A leucine on an exposed helix of the target, a response regulator from Bacteroidales, lay at the centre of the site considered here. Other nonpolar side chains surrounded it, with asparagines, basic residues and a proline-bearing loop at the edges.

Target sequence: MECDNSVNPVGNRPRLLVAEDNPSNYKLVEVLLRRDYDLLHAWNGKEAVALFSDSRPDLVLMDINMPVMDGYEALRGVREIAPDVPVIALTAYAFETDRQRMFQAGFNECLAKPLRADELRTRITALLSR

Starting sequence of the 85-residue minibinder: SNSSKEELKELIRVLARILRKISKDPEDREAIAFIEQLIEDNDMDADELRDLIKLLYYEIYEAARERRRRRRRRRRRKKRRRKRR

Folding the sequences together gives this model.
Amino acid sequence: MECDNSVNPVGNRPRLLVAEDNPSNYKLVEVLLRRDYDLLHAWNGKEAVALFSDSRPDLVLMDINMPVMDGYEALRGVREIAPDVPVIALTAYAFETDRQRMFQAGFNECLAKPLRADELRTRITALLSR
Amino acid sequence: SNSSKEELKELIRVLARILRKISKDPEDREAIAFIEQLIEDNDMDADELRDLIKLLYYEIYEAARERRRRRRRRRRRKKRRRKRR
Repeated sequence: MECDNSVNPVGNRPRLLVAEDNPSNYKLVEVLLRRDYDLLHAWNGKEAVALFSDSRPDLVLMDINMPVMDGYEALRGVREIAPDVPVIALTAYAFETDRQRMFQAGFNECLAKPLRADELRTRITALLSR
Repeated sequence: SNSSKEELKELIRVLARILRKISKDPEDREAIAFIEQLIEDNDMDADELRDLIKLLYYEIYEAARERRRRRRRRRRRKKRRRKRR
């Protein structure tokens, strides 16, 4: 009995975790991405870390401004489990200092709201291709 | 068919204009911009377009409720300010 079922096997479609507390915002992301990806939804940062541990998605879309546990706290939790998983920050703030802070914290990309569908899709594809 | 999908897109455009007119919520403006990109720049099927329509109806309903709540709160504040004179 040697199988370790804690590791999530890679399926035919990449699996994305979306941490978003607004159900309508999540639905928009789902409509855009469900054709190409399997999606997991976390309602807050604590749930994002738990779902990441259980499912080991290939990429995380992380809203920074979540209640309970913000995106930075959730990023730290994810990095303890998987140091190299791509994590895209979704943020209301577009200032260069905010972007620099997010990259210094360990996010791989930052996308400002309002999201652009073509940009979101492009950044996901780029990060998963590496 | 293409004509059916174009009818759904036209409904989405109408609902988006309504929401833009009645909502004060910045998240609704973000959602509208995203939906406009989706229907113009992507090859969406009818089920995806219907999902967007359902979302827009929900957001319009919520915006109308919040508009009524804001008007009630403003009327109460005006009454209180007049009494304090």

Every structure and every effect on binding described here was computed, and none was measured.

At the start, the binder's second helix laid Phe34, Ile35 and Leu38 over a patch formed by that leucine, target Leu28, together with target Leu32, Leu115 and Ala117. Its third helix covered target Val31 and paired acidic side chains with target Lys27, Arg34 and Arg35. Each candidate was made by substitution in the running best binder and compared with it.

The first candidate carried p.Leu38Met, replacing a second-helix leucine that rested against target Leu32. Predicted affinity was lower, and the starting design remained the running best. No reliable binding arrangement emerged, so the new contacts were unknown. A longer, more flexible side chain may have fitted poorly among these particular neighbours.

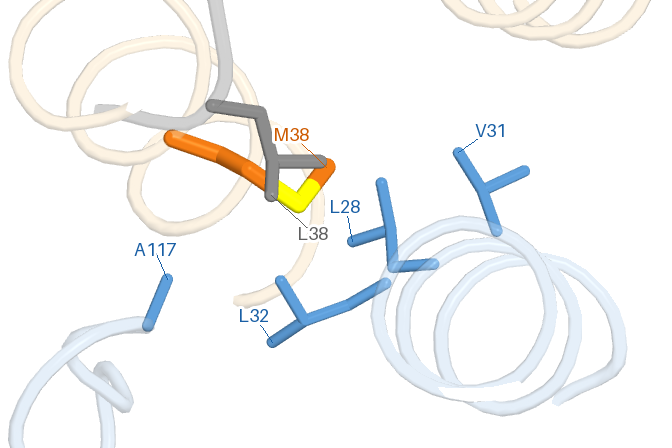
p.Leu38Met is shown near target Leu28, Val31, Leu32 and Ala117, with the old side chain in gray, the new one in orange and target residues in blue. Here and below, any dashes link polar atoms that lie close in one sampled model; some don't hold up in repeat predictions, and the text doesn't count them.

Candidate 2 combined p.Phe34Met, p.Gln37Ser and p.Leu38Met, all in the second helix. Binder Phe34 had covered target Leu28, Leu32, Leu115 and Ala117. Binder Gln37 had leaned on target Arg116 and hydrogen-bonded to the backbone of target Ala117, while binder Leu38 had touched target Leu32. The result was a large predicted gain, and this became the running best.

The binder shifted, bringing its Met34 against target Asn25, Leu28 and Leu115, and its Met38 against target Leu28 and Leu32. Binder Ser37 hydrogen-bonded to the backbone of target Pro114 and Leu115, and binder Glu30 gained a hydrogen bond to target Asn25. Less bulk at positions 34 and 37 plausibly let the helix settle differently. No single substitution could take the credit, but the contrast with the first candidate showed that the effect of p.Leu38Met could not be assumed to hold once its neighbours changed.

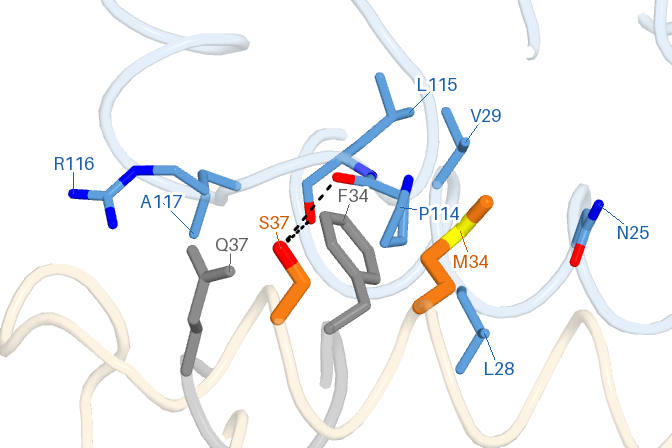
p.Phe34Met and p.Gln37Ser are shown with target Asn25, Leu28, Val29 and Pro114 through Ala117.

Candidate 3 introduced p.Glu30Ile, p.Asp41Glu and p.Glu48Asp. Binder Glu30 had hydrogen-bonded to target Asn22 and Asn25 and formed a salt bridge with target Lys113. Binder Asp41 had paired with target Arg116, and binder Glu48 with target Arg35 and Arg121. Predicted affinity was essentially unchanged, and none was kept. In a shifted pose, binder Ile30 lay against target Lys113 and Pro114, binder Glu41 paired with target Arg121, and binder Asp48 with target Arg34. The new contacts apparently offset those lost.

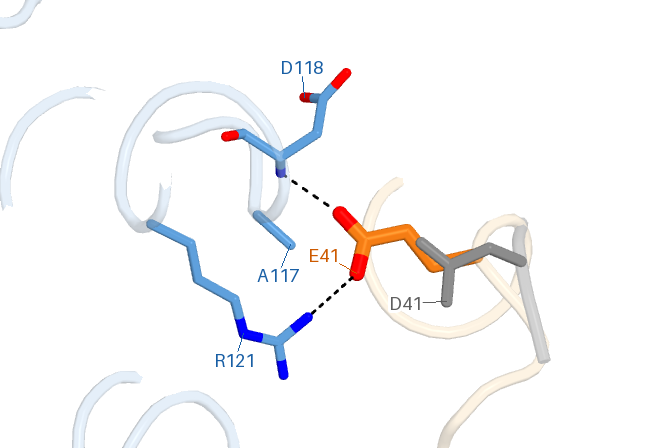
p.Asp41Glu is shown with target Ala117, Asp118 and Arg121, with the old binder laid onto the new pose.

In candidate 4, p.Glu27Trp replaced a second-helix glutamate that lay against target Asn22. Predicted affinity decreased sharply, and the substitution was discarded. The complex could not be modelled with confidence. A bulky indole ring was probably hard to accommodate at this polar edge.

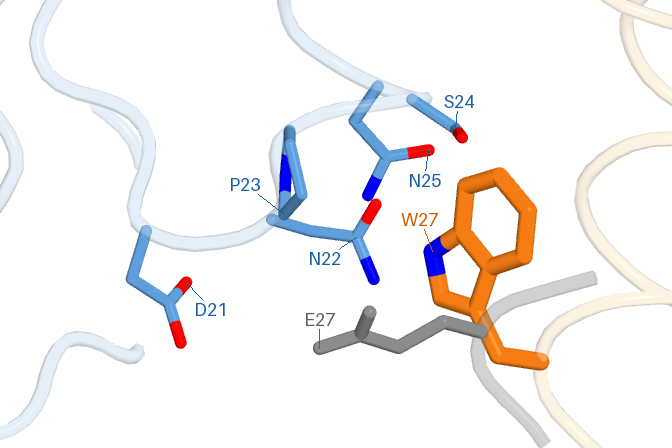
p.Glu27Trp is shown beside target Asp21 through Asn25.

Candidate 5 carried p.Lys79Asn, far along the third helix, where the lysine made no lasting contact with the target. Predicted affinity held level, and the lysine stayed. The asparagine made no steady contact either, which likely explained the indifference.

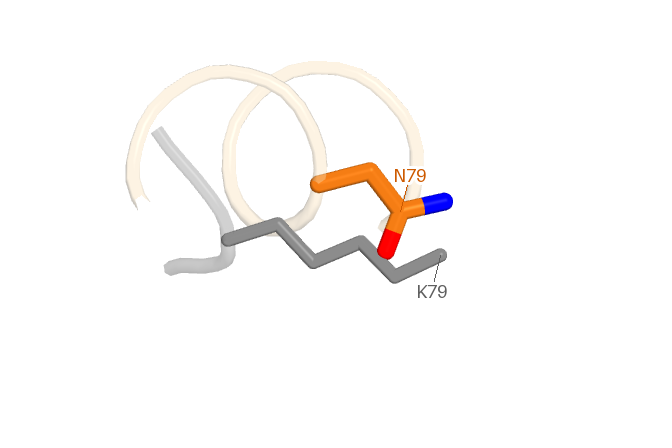
p.Lys79Asn is shown with no target residue close enough to draw.

Candidate 6, p.Asp51Gly, altered a third-helix aspartate that touched target Val31 and formed a salt bridge with target Arg34. It was expected to reduce affinity greatly and was dropped. No dependable pose was found. Glycine offers neither charge nor side-chain packing and tends to destabilize helices, so any of these could have contributed.

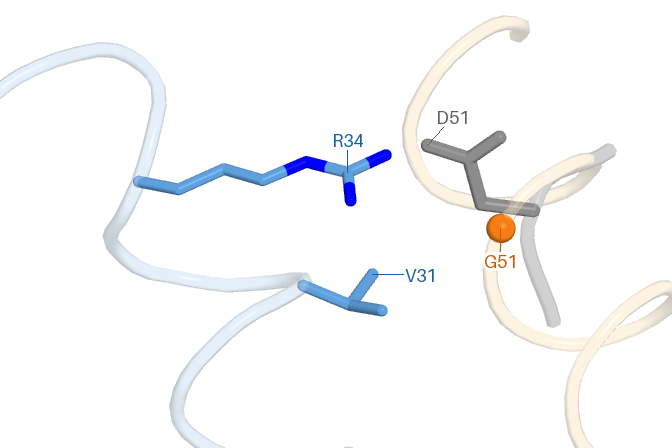
p.Asp51Gly is shown with target Val31 and Arg34.

In the loop between the second and third helices, binder Met44 rested on target Leu32; candidate 7 made the substitution p.Met44Gly. A large predicted loss followed, and methionine was retained. The binder's placement became uncertain, perhaps because the substitution both removed nonpolar cover and loosened the loop.

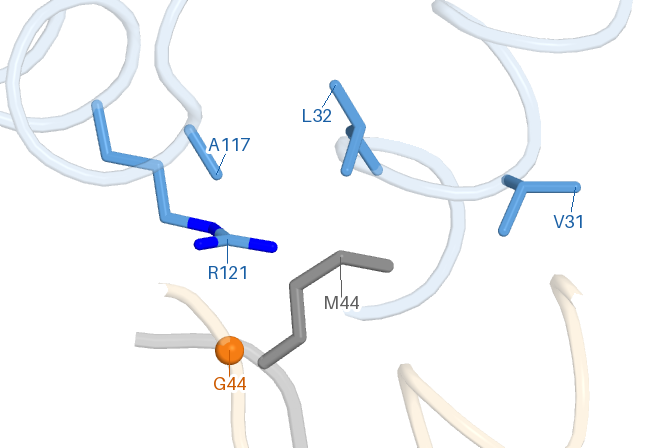
p.Met44Gly is shown with target Val31, Leu32, Ala117 and Arg121.

Candidate 8 carried p.Ser37Asp, at the serine that hydrogen-bonded to the backbone of target Pro114 and Leu115. Predicted affinity was much lower, so serine stayed. Without a trustworthy structure, the cause could only be inferred. Serine, like the original glutamine, can donate a hydrogen bond to a backbone carbonyl, whereas charged aspartate cannot and is costly to bury.

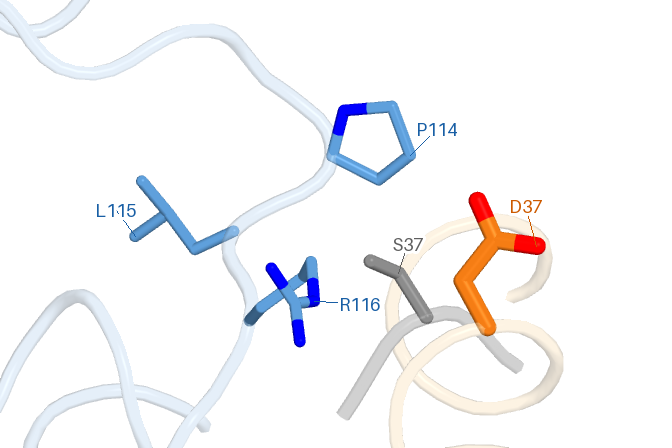
p.Ser37Asp is shown with target Pro114, Leu115 and Arg116.

Candidate 9 returned to the glutamate beside target Asn22 with p.Glu27Gln. Predicted affinity scarcely moved, and the running best stood. The glutamine still lay against target Asn22 and hydrogen-bonded to it through its own backbone. Taken with the tryptophan result, this suggested that size and polarity mattered more here than charge.

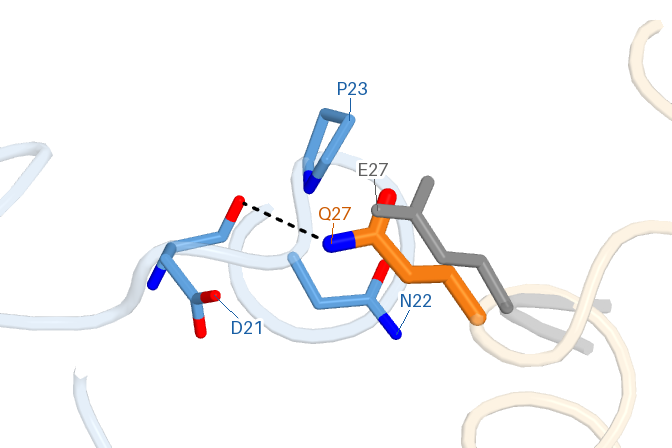
p.Glu27Gln is shown with target Asp21, Asn22 and Pro23.

Candidate 10 joined p.Glu27Val, p.Met34Leu and p.Asp51Glu. The old residues had touched, respectively, target Asn22; target Asn25, Leu28 and Leu115; and target Val31 and Arg34. The set produced a large predicted loss and was rejected. The pose moved, leaving binder Val27 without a steady partner and binder Leu34 on target Leu28 alone. Binder Glu51 kept the salt bridge but left target Val31, and binder Glu30 lost target Asn25 and Lys113. This general thinning of the interface probably explained the loss, although no one substitution could be blamed.

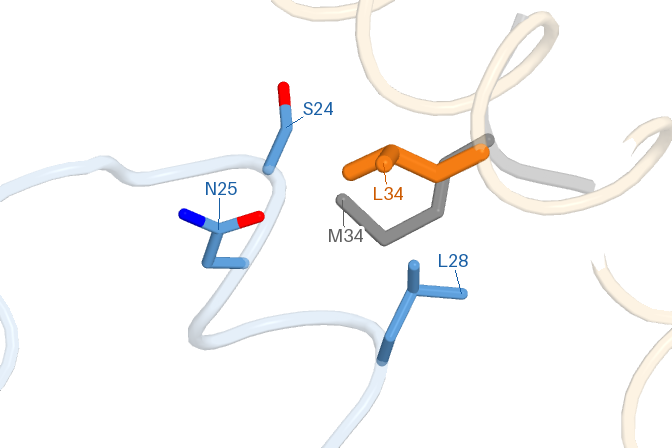
p.Met34Leu is shown with target Ser24, Asn25 and Leu28, with the old binder laid onto the new pose.

Candidate 11, p.Glu59Leu, changed a third-helix glutamate that only grazed target Ser24. Predicted affinity increased, making this the running best. The leucine settled against target Ser24. It likely offered a better packing surface than a carboxylate that had no charged partner on the target, and leucine also favors helix formation.

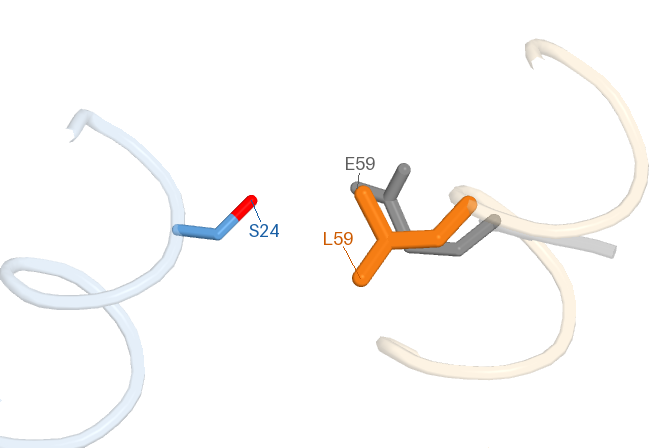
p.Glu59Leu is shown with target Ser24.

Candidate 12 carried p.Ala31Gln, at a second-helix alanine that only just reached target Ser24, Asn25 and Leu28. It was expected to enhance affinity and was carried forward. The glutamine hydrogen-bonded to target Asn25 and lay against target Leu28. It seemed to suit the boundary between polar and nonpolar surface, with methylene groups for the leucine and an amide for the asparagine. The predicted gain came despite binder Asp51 now lying near the like-charged target Glu30.

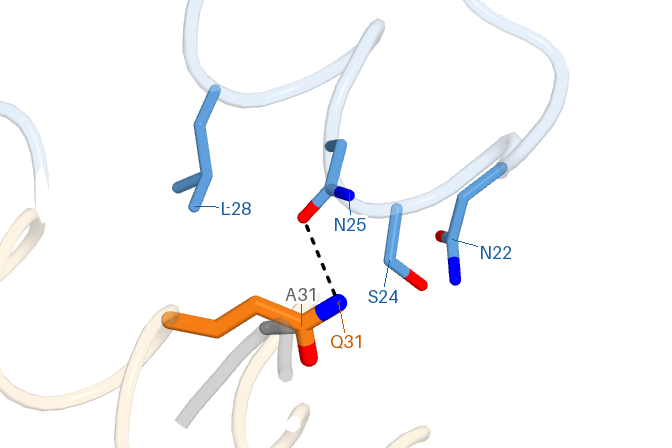
p.Ala31Gln is shown with target Asn22, Ser24, Asn25 and Leu28.

In candidate 13, p.Asp45Thr replaced a loop aspartate that formed a salt bridge with target Arg35. Predicted affinity was similar, and aspartate remained. Both the threonine and binder Glu48 now rested against that arginine, perhaps compensating for an ion pair weakened by exposure to water.

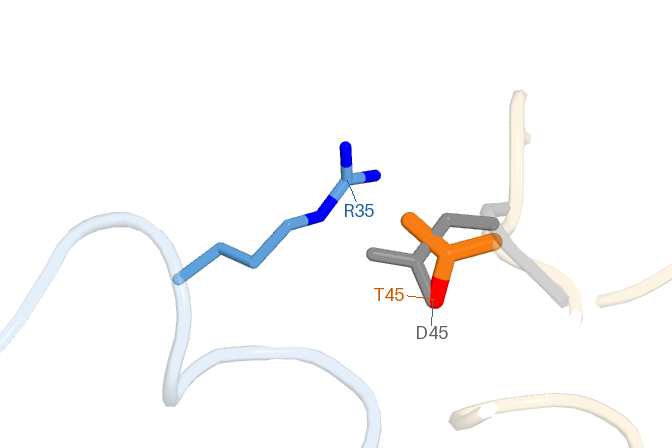
p.Asp45Thr is shown with target Arg35.

Candidate 14 repeated p.Lys79Asn in the current running best, where the lysine still had no regular partner on the target. Again there was no appreciable predicted change, and it was not adopted. The asparagine likewise stayed clear of the interface.

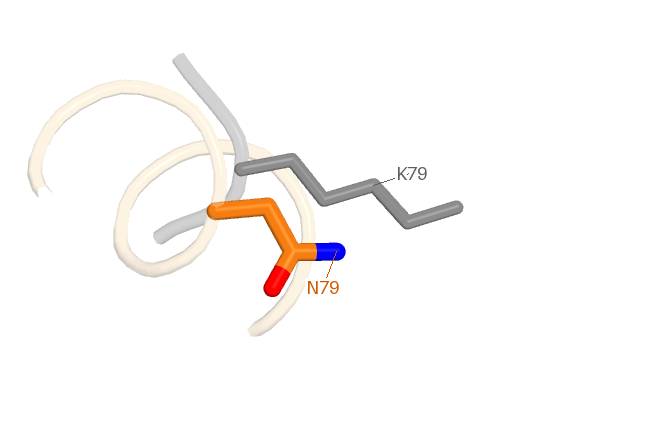
p.Lys79Asn is shown with the old binder laid onto the new pose and no target residue within drawing range.

Candidate 15, p.Asp41Thr, removed a second-helix carboxylate that sat near the like-charged target Asp118. Predicted affinity stayed about the same, so the running best was unaltered. The threonine merely brushed target Ala117. Any repulsion relieved was presumably weak, or had been balanced by the nearby target arginines.

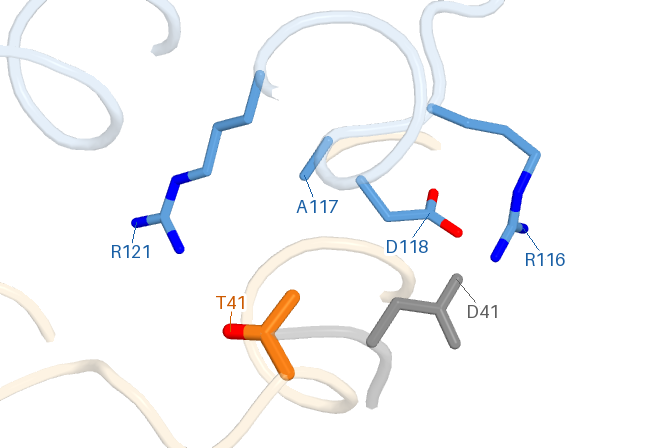
p.Asp41Thr is shown with target Arg116, Ala117, Asp118 and Arg121.

Candidate 16 carried p.Lys78Gly, at another third-helix lysine with no persistent target contact. The predicted effect was neutral, and the lysine was kept. The glycine also stayed away from the target, which probably explained why it was tolerated here but not at binder positions 44 and 51.

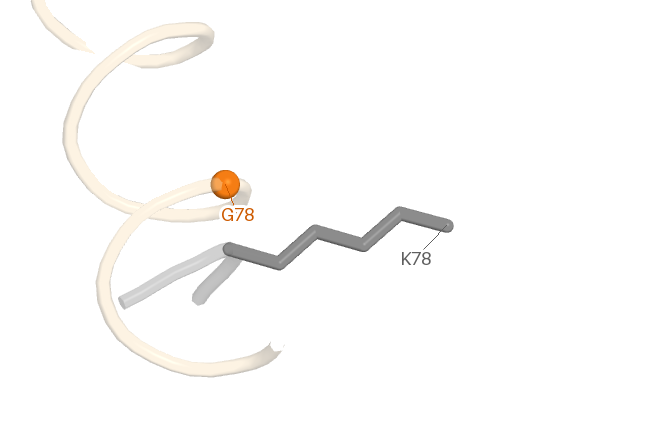
p.Lys78Gly is shown with no target residue near enough to appear.

In candidate 17, p.Leu55Ile changed a third-helix leucine lying on target Ser24 and Leu28. Predicted affinity was comparable, and leucine was retained. The isoleucine touched target Lys27 and Leu28, and binder Gln31 gained a hydrogen bond to target Asn22. Binder Asp51 lost its salt bridge to target Lys27 but also escaped target Glu30. These exchanges appeared to cancel.

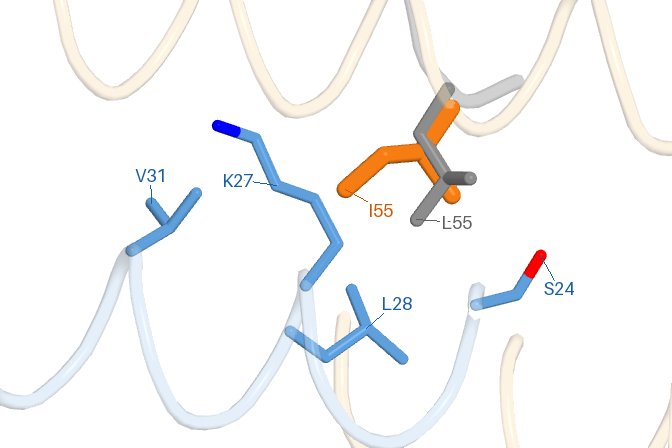
p.Leu55Ile is shown with target Ser24, Lys27, Leu28 and Val31.

The overall best was candidate 12, which carried p.Ala31Gln, p.Phe34Met, p.Gln37Ser, p.Leu38Met and p.Glu59Leu. Its predicted affinity was far higher than that of the starting design, and its interface was modelled with confidence.

Final sequence: SNSSKEELKELIRVLARILRKISKDPEDREQIAMIESMIEDNDMDADELRDLIKLLYYLIYEAARERRRRRRRRRRRKKRRRKRR

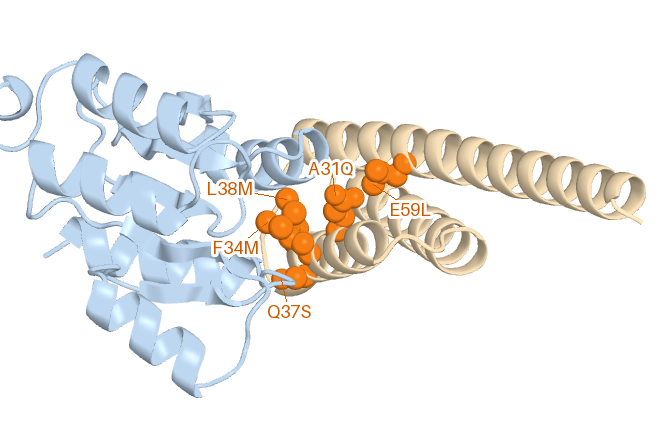
The whole final complex is shown with the target in pale blue, the binder in pale orange and the side chains that differ from the start as orange spheres.

The predictions favored nonpolar cover over target Leu28, Val29, Val31, Leu32, Leu115 and Ala117, supplied by binder Met34, Ile35, Met38, Leu52 and Leu55. The two methionines were favored as a set with Ser37, a small neutral residue that bonded to the target backbone, at Ala117 in the final model. At the margin, the predictions preferred glutamine at binder position 31, reaching target Asn25 and Leu28, and leucine at 59, although its contact with target Ser24 did not persist in the final model. Glutamate or glutamine suited binder position 27 beside target Asn22. Binder Glu48 and Asp51 complemented target Lys27, Arg34 and Arg35, while the charges at binder positions 41 and 45 each appeared dispensable.

The predictions argued against tryptophan at binder position 27, aspartate at 37, glycine at 44 or 51, methionine at 38 without its accompanying substitutions, and the combination of binder Val27, Leu34 and Glu51. Overall, they favored a closely fitted nonpolar centre, edged by neutral hydrogen-bonding groups and by acids facing the target's basic side chains.